Sequence variants of a nanobody designed against an HTH HARE-type domain

The target was an HTH HARE-type domain-containing protein from Pseudomonadota.

Target sequence: MLVKGQYMTWNRQKSDLEAMMVKVLKKKKKALSLGEVVSAIQKMEPAAFSGKTPTNSLYSIVYRREKRRVENGKQPLFSIEKERNAALYSLNPKCKEIP

Starting nanobody, numbered sequentially along the chain: DVQLVESGGGLVQPGGSLRLSCAASGFTFSFYSMGWFRQAPGKEREFIGGINGFGSSTYYAVSVKGRFTISRDNSKNTLYLQMNSLRPEDTAVYYCAAYDPFSTFRRSNVDYWGQGTLVTVSS

In silico complex, binder last:
Amino acid sequence: MLVKGQYMTWNRQKSDLEAMMVKVLKKKKKALSLGEVVSAIQKMEPAAFSGKTPTNSLYSIVYRREKRRVENGKQPLFSIEKERNAALYSLNPKCKEIP
Amino acid sequence: DVQLVESGGGLVQPGGSLRLSCAASGFTFSFYSMGWFRQAPGKEREFIGGINGFGSSTYYAVSVKGRFTISRDNSKNTLYLQMNSLRPEDTAVYYCAAYDPFSTFRRSNVDYWGQGTLVTVSS
């Protein structure tokens, strides 16, 4: 039998790199690279990243969740400004689910 | 199976206009960033520009900026390239490309390629 309470608590506590990214982007009010977002999250929550590759960790979470949102017909949370050598993130103005 | 199928290529006079389409299937189109490349005979495939899947952000190579416009219609799973003020040096096979949405527009980040459509600009 799964421990439902522990699982739910763990997901909420573990989670919130994406929510921290939203918070960072709300504060900065400009597009940031993922590296810049990671740096800002680390300043707010020094223990937010447990591994050696925090940018890759944030990338993976955002990729999986955004893909799932779009596949389910929802708006993504983030808008991406892409160039040949840069990708910059901001909040999606069309997404009403941004907390 | 992922497919990207370009259409709308043909012969056009210098100064003319042409609109290319790229019909996408087999993946969630609106998730992917999309781009256009072209390849003239004997030359490397050249990036023309791209558009993100989540918004209306576009990026263009200097050689086509101001003359070409990239757009997409996510309800039709179709990418477009409007080409204006065409020149003989725009003659090439034009390729549609799908990118990981979080990577840059570098060629190495293309996940899927189309088969190409020929554009010939000649008097």
């Amino acid at each position: 039998m799964l421990v439902k309470g522990q699982y739910m608590t763990w997901n909420r506590q573990k989670s919130d790199l994406e929510a921290m990214m939203v918070k960072v982007l709300k504060k900065k009010k400009k597009a940031l690279s993922l590296g810049e977002v990671v740096s800002a999250i680390q300043k707010m929550e020094p223990a937010a990243f447990s591994g050696k590759t925090p940018t890759n960790s944030l990338y993976s979470i955002v990729y999986r969740r955004e893909k799932r949102r779009v596949e389910n017909g929802k708006q993504p949370l983030f808008s991406i400004e892409k160039e040949r050598n840069a990708a910059l993130y901001s909040l999606n103005p069309k997404c009403k689910e941004i907390p | 199976d992922v497919q990207l199928v370009e259409s709308g290529g043909g012969l056009v006079q210098p100064g003319g206009s042409l609109r290319l389409s790229c019909a996408a299937s087999g993946f969630t189109f609106s998730f992917y960033s999309m781009g256009w490349f072209r390849q003239a005979p004997g030359k490397e495939r050249e990036f023309i520009g791209g558009i993100n899947g989540f918004g209306s952000s576009t990026y263009y190579a200097v050689s086509v900026k101001g003359r070409f416009t990239i757009s997409r219609d996510n309800s039709k799973n179709t990418l477009y390239l409007q080409m204006n003020s065409l020149r003989p040096e725009d003659t090439a096979v034009y390729y549609c490309a799908a990118y990981d949405p979080f990577s840059t527009f570098r060629r190495s980040n293309v996940d899927y390629w189309g088969q190409g459509t020929l554009v010939t600009v000649s008097s």

All structures and all effects of mutations were computed predictions, not measurements.

(1) The starting nanobody, as the first baseline, received Phe54→Met in CDR2 and Arg106→Leu in CDR3. Phe54 had rested against target Val70, Pro76 and Ile80, while Arg106 had hydrogen-bonded to target Asn85 and, backbone to backbone, to Arg84. Following these mutations, the nanobody was predicted to bind more tightly, and both were kept. Met54 contacted target Pro76 and Asn92, and Leu106 lay against Arg84. A flexible side chain at 54 or less positive charge beside Arg84 may have helped, but this design did not separate the two.

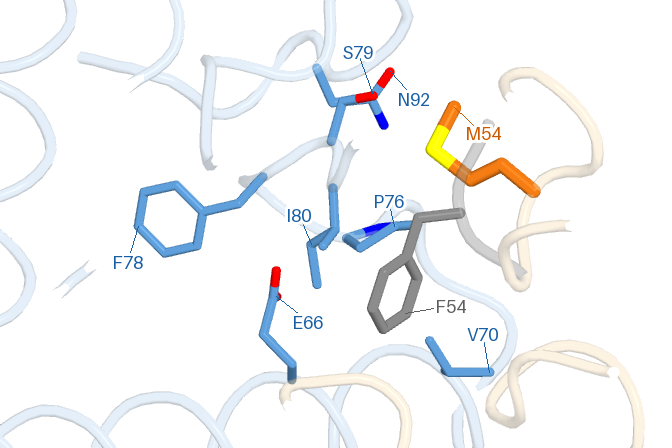
Phe54→Met near target Val70, Pro76, Ile80 and Asn92, with the old side chain gray, the new one orange and target residues blue. Only one of the repeated predictions is pictured each time, with dashes for its possible hydrogen bonds; some don't hold up in repeat predictions, and the text doesn't count them.

(2) Ser30→Asp in CDR1 was paired with Tyr99→Phe in CDR3. The original residues had only grazed target Val70 and Lys82, respectively. Put simply, the pair made predicted binding far weaker. No reliable complex was obtained, and such marginal contacts did not explain so large a loss.

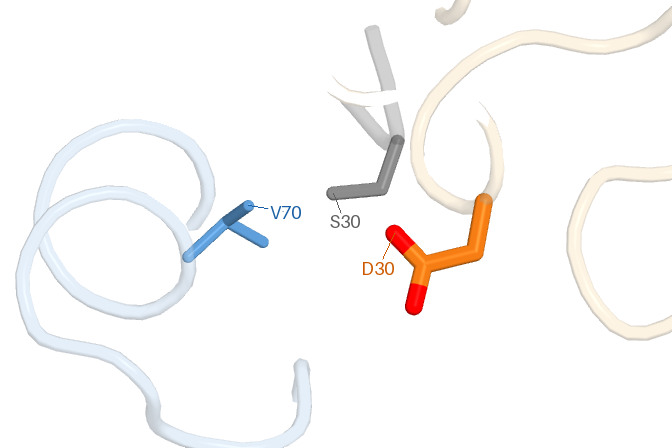
Ser30→Asp beside target Val70.

(3) Ser33→Asp altered a CDR1 serine that had touched and hydrogen-bonded to target Lys82. Modelled with the target, this variant appeared to be a much weaker binder, and it could not be placed with confidence. Although aspartate can pair with lysine, the site may have lacked the room or the water exposure that a carboxylate needs.

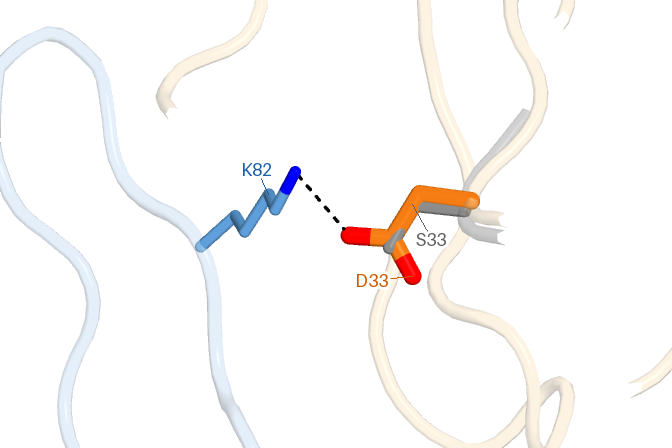
Ser33→Asp beside target Lys82.

(4) Ser57→Ala in CDR2 accompanied Phe102→His in CDR3. Ser57 had contacted target Glu81. Phe102 had sat among target helix residues Tyr59, Val62, Tyr63 and Glu66 and strand residues Ile80 and Tyr89, its backbone hydrogen-bonded to Tyr89. The computed verdict was strongly detrimental, and the new contacts were uncertain. A polar imidazole plausibly suited this largely hydrophobic patch poorly, though Ala57 may have contributed.

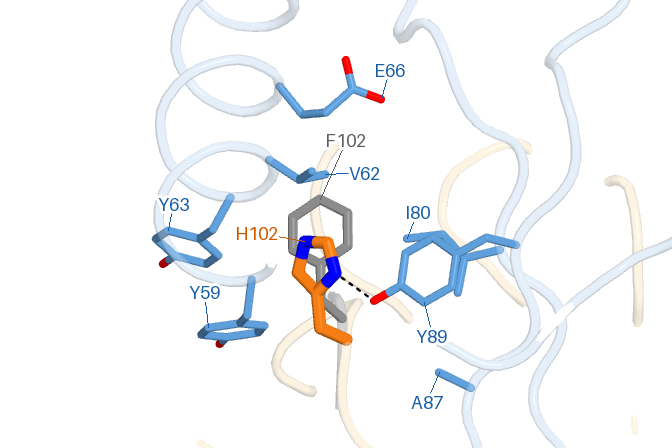
Phe102→His among target Tyr59, Val62, Tyr63, Ile80 and Tyr89.

(5) Ser56→Leu in CDR2 was combined with Asp100→Val in CDR3. Ser56 had brushed target Ser79, whereas Asp100 had hydrogen-bonded to target Tyr59 and, through its backbone, to Lys82. As a variant of the baseline, this was a far weaker predicted binder, with no well-defined orientation. Valine cannot accept a side-chain hydrogen bond, which offered one explanation, but the added bulk at 56 offered another.

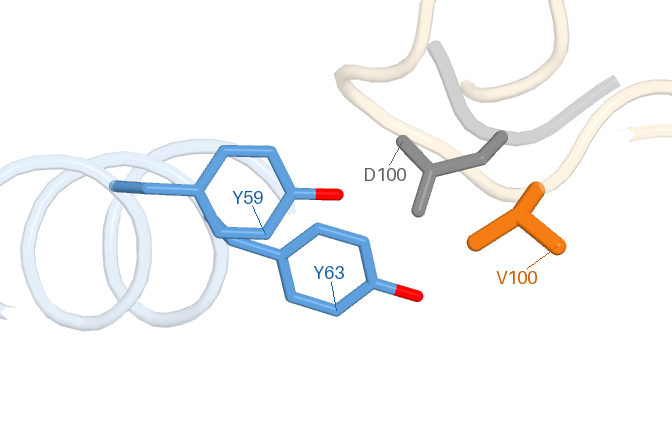
Asp100→Val laid onto the baseline pose, with target Tyr59 and Tyr63.

(6) Tyr59→Gln changed the nanobody's own Tyr59, a CDR2 residue that had lain against target loop residues Glu83 and Arg84. After this mutation, the nanobody was expected to bind much more loosely. Its placement was unresolved, but glutamine probably could not replace the broad ring as a support for these long target side chains.

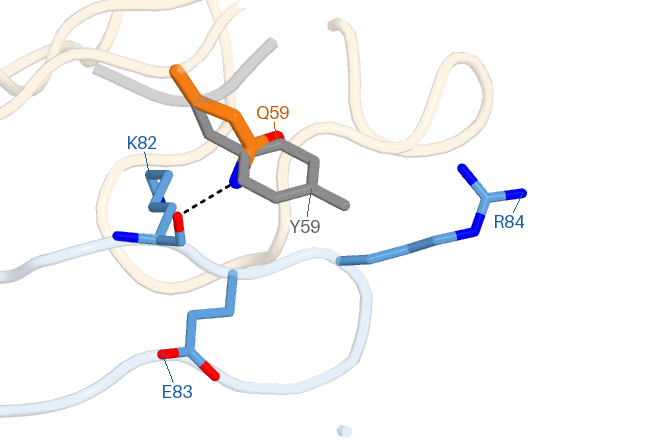
Nanobody Tyr59→Gln with target Lys82, Glu83 and Arg84.

(7) Asp100→Lys and Phe102→Trp were introduced together in CDR3. Asp100 had bonded to target Tyr59 and Lys82, and Phe102 had filled the patch between the target's helix and strands. Following the two mutations, predicted binding fell sharply and no dependable pose remained. Reversing the charge near target Lys67 and Lys82, crowding the patch with an indole, or both could have been responsible.

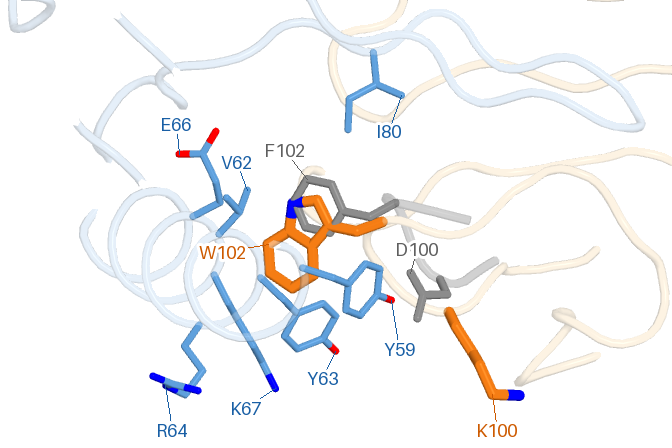
Asp100→Lys and Phe102→Trp laid onto the baseline pose, with target Tyr59, Val62, Tyr63, Glu66, Lys67 and Ile80.

(8) Phe105→Trp enlarged a CDR3 residue that had covered target Lys82 and Glu83 and shared a backbone hydrogen bond with Glu83. In short, it made the nanobody stick more tightly in the prediction, and this design became the baseline. Trp105 preserved those contacts and added a hydrogen bond to the Lys82 backbone. The indole NH, which phenylalanine lacks, probably supplied the gain, even though nanobody Ser33 lost its hydrogen bond to Lys82 and nanobody Tyr59 its contact with Arg84.

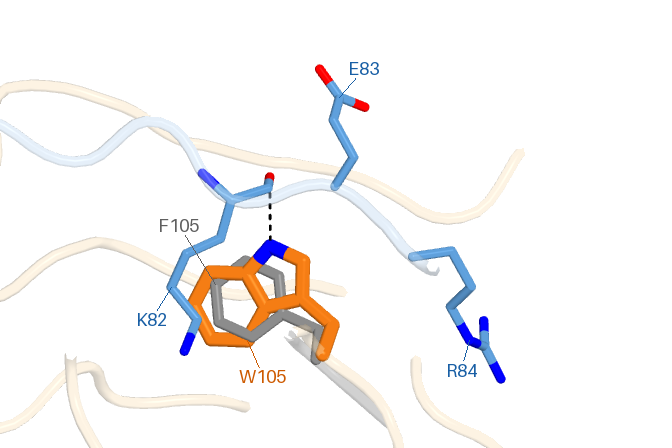
Phe105→Trp against target Lys82, Glu83 and Arg84.

(9) Met54→Ser was paired with Trp105→His. In the baseline, Met54 had touched target Pro76, Ser79 and Asn92, and Trp105 had both covered and bonded to Lys82 and Glu83. Modelled in complex, the variant seemed a far weaker binder, and its contacts could not be assigned. Both replacements were smaller and more polar, so lost nonpolar surface at either site was a plausible cause.

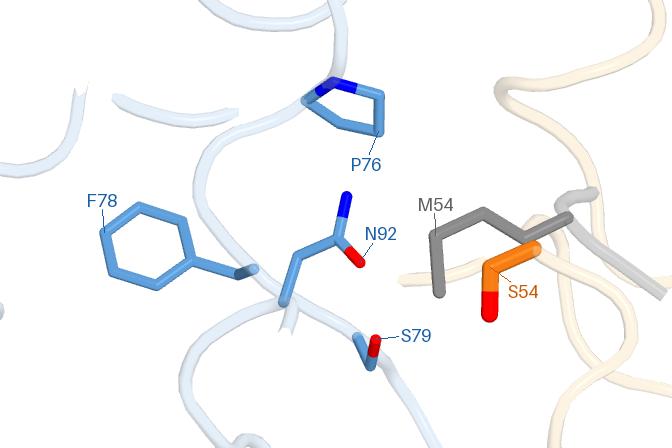
Met54→Ser near target Pro76, Phe78, Ser79 and Asn92.

(10) Nanobody Tyr59→Glu was combined with Thr104→Trp in CDR3. Tyr59 had rested on target Glu83, while Thr104 had hydrogen-bonded to the backbone of target Arg84 and touched Asn85 and Ala86. The predicted effect was severely detrimental, leaving no trustworthy complex. Glutamate may have been repelled by Glu83, and tryptophan may have been too large to sit against the target loop.

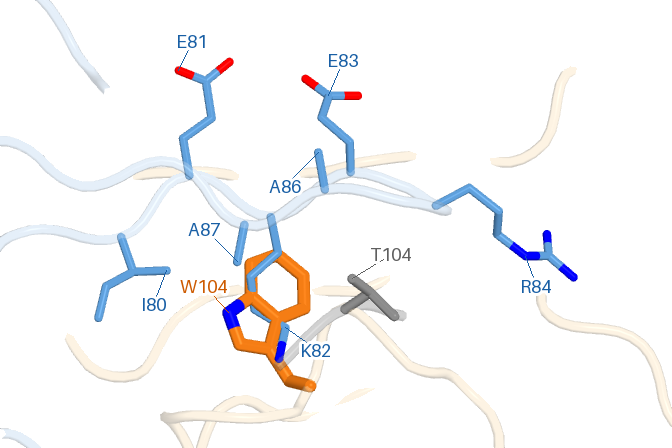
Thr104→Trp laid onto the baseline pose, with target Lys82, Glu83, Arg84 and Ala86.

(11) Met54→Phe restored the starting residue where methionine had contacted target Pro76, Ser79 and Asn92. Relative to the baseline, this was a weaker predicted binder. The ring met target Val70 and Pro76, and nanobody Asn52 lost its hydrogen bond to the backbone of target Ile80. Flexible methionine seemingly fitted this surface better than a rigid ring, suggesting that it had contributed to the gain in design 1.

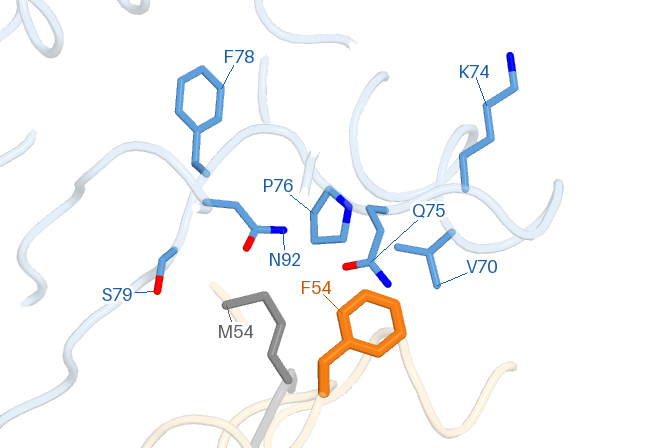
Met54→Phe near target Val70, Pro76, Ser79 and Asn92.

(12) Nanobody Tyr59→Glu was made alone, removing the ring that had lain on target Glu83. After this mutation, binding was expected to be far looser, and no pose could be trusted. The mutation was thus sufficient for a loss like that in design 10, leaving the effect of Trp104 unknown. Because neutral glutamine had also fared badly, loss of the ring was a better common explanation than charge repulsion.

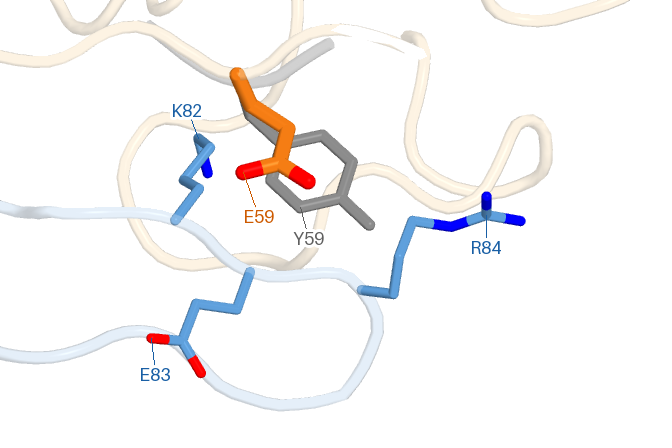
Nanobody Tyr59→Glu with target Lys82, Glu83 and Arg84.

(13) Phe31→Tyr added a hydroxyl to a CDR1 ring that had nestled against target helix residues Tyr63, Glu66, Lys67 and Val70. Following this mutation, the nanobody was predicted to bind much less tightly, with no clear binding geometry. The hydroxyl may have clashed with the helix or been buried without a partner.

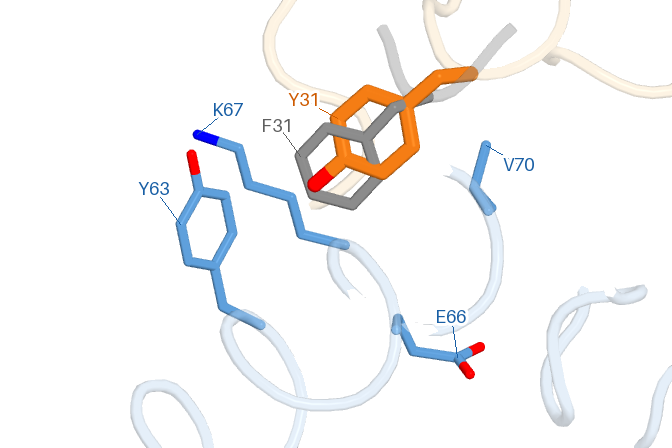
Phe31→Tyr against target Tyr63, Glu66, Lys67 and Val70.

(14) Phe31→Arg placed a long, charged side chain where the same ring had met target Tyr63, Glu66, Lys67 and Val70. Put plainly, it made the modelled nanobody stick far less tightly. No convincing complex formed, despite the possibility of a salt bridge to Glu66. Together with design 13, this suggested that the site preferred a wholly nonpolar side chain.

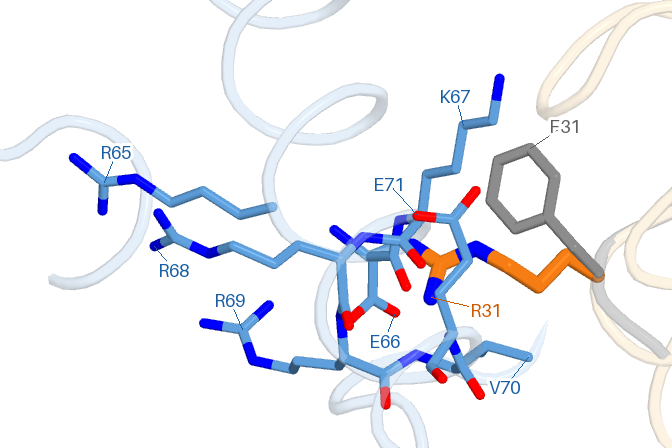
Phe31→Arg laid onto the baseline pose, with target Glu66, Lys67, Val70 and Glu71.

(15) Thr104→Lys was combined with Trp105→Phe. Thr104 had engaged the target loop from Arg84 to Ala86, and Trp105 the adjoining Lys82 and Glu83. In the modelled complex, the variant appeared much weaker, and its position was uncertain. Phe105 had supported a defined interface in earlier baselines, so a lysine beside target Arg84 was suspect, although it was never tested alone.

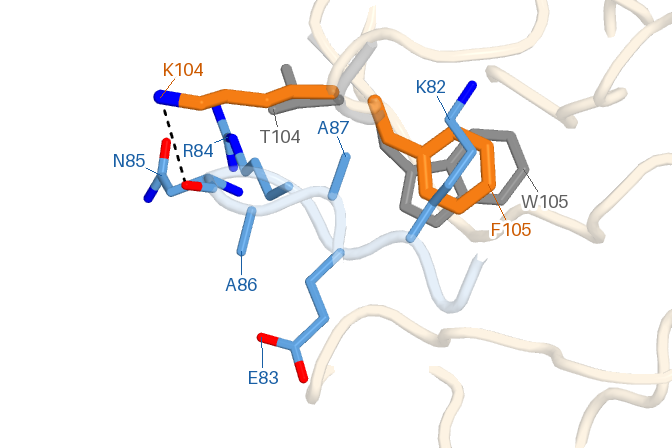
Thr104→Lys and Trp105→Phe along target residues Lys82 to Ala87.

(16) Phe102→Leu was paired with Ser103→Leu in CDR3. Phe102 had contacted target Tyr59, Val62, Tyr63, Glu66, Ile80 and Tyr89, whereas Ser103 had made only a backbone hydrogen bond to target Lys82. The computed verdict was beneficial, and both mutations were kept. Leu102 gave up Glu66 and Ile80 but retained the other contacts, including its backbone bond to Tyr89. Leu103 kept the bond to Lys82 and, along with nanobody Asp100, now pressed against target Tyr59, while nanobody Asn52 lost its bond to Ile80. Fuller burial of target Tyr59 may have outweighed the losses, but neither leucine could be credited separately.

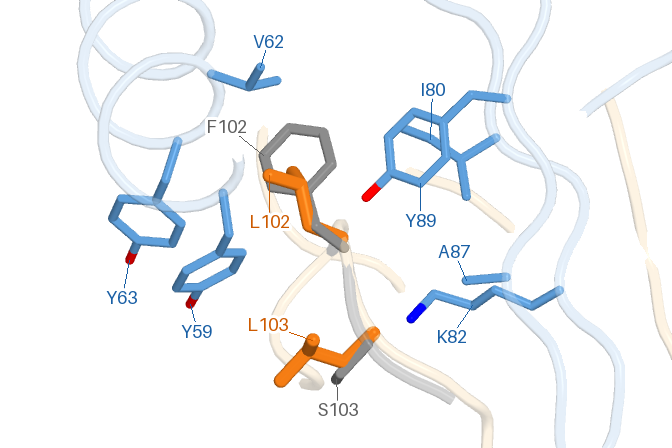
Phe102→Leu and Ser103→Leu with target Tyr59, Val62, Tyr63, Lys82 and Tyr89.

Design 16 was the best overall, carrying Phe54→Met, Phe102→Leu, Ser103→Leu, Phe105→Trp and Arg106→Leu. It was predicted to bind far better than the starting nanobody, and its interface was modelled with moderate confidence.

Final sequence: DVQLVESGGGLVQPGGSLRLSCAASGFTFSFYSMGWFRQAPGKEREFIGGINGMGSSTYYAVSVKGRFTISRDNSKNTLYLQMNSLRPEDTAVYYCAAYDPLLTWLRSNVDYWGQGTLVTVSS

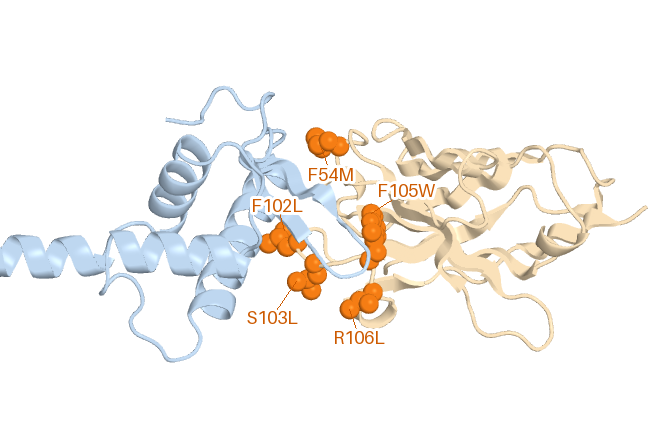
The whole final complex, with the target pale blue, the nanobody pale orange and side chains that differ from the start as orange spheres.

Against the target helix and neighbouring surface, the predictions favored nonpolar nanobody side chains: phenylalanine at 31, methionine at 54 and the leucine pair at 102 and 103, with Asp100 hydrogen-bonding to target Tyr59. Along target Lys82 to Ala86, they favored a small serine at nanobody position 33, a tyrosine ring at 59, threonine at 104 and a tryptophan at 105 able to bond to the target backbone. They disfavored added polarity at 31, aspartate at 33 and loss of the ring at 59, even where a nearby opposite charge seemed to invite a salt bridge. Less certainly, because the mutations came in pairs, they also argued against replacing Asp100 or Thr104, against histidine or tryptophan at 102, and against smaller polar residues at 54 and 105.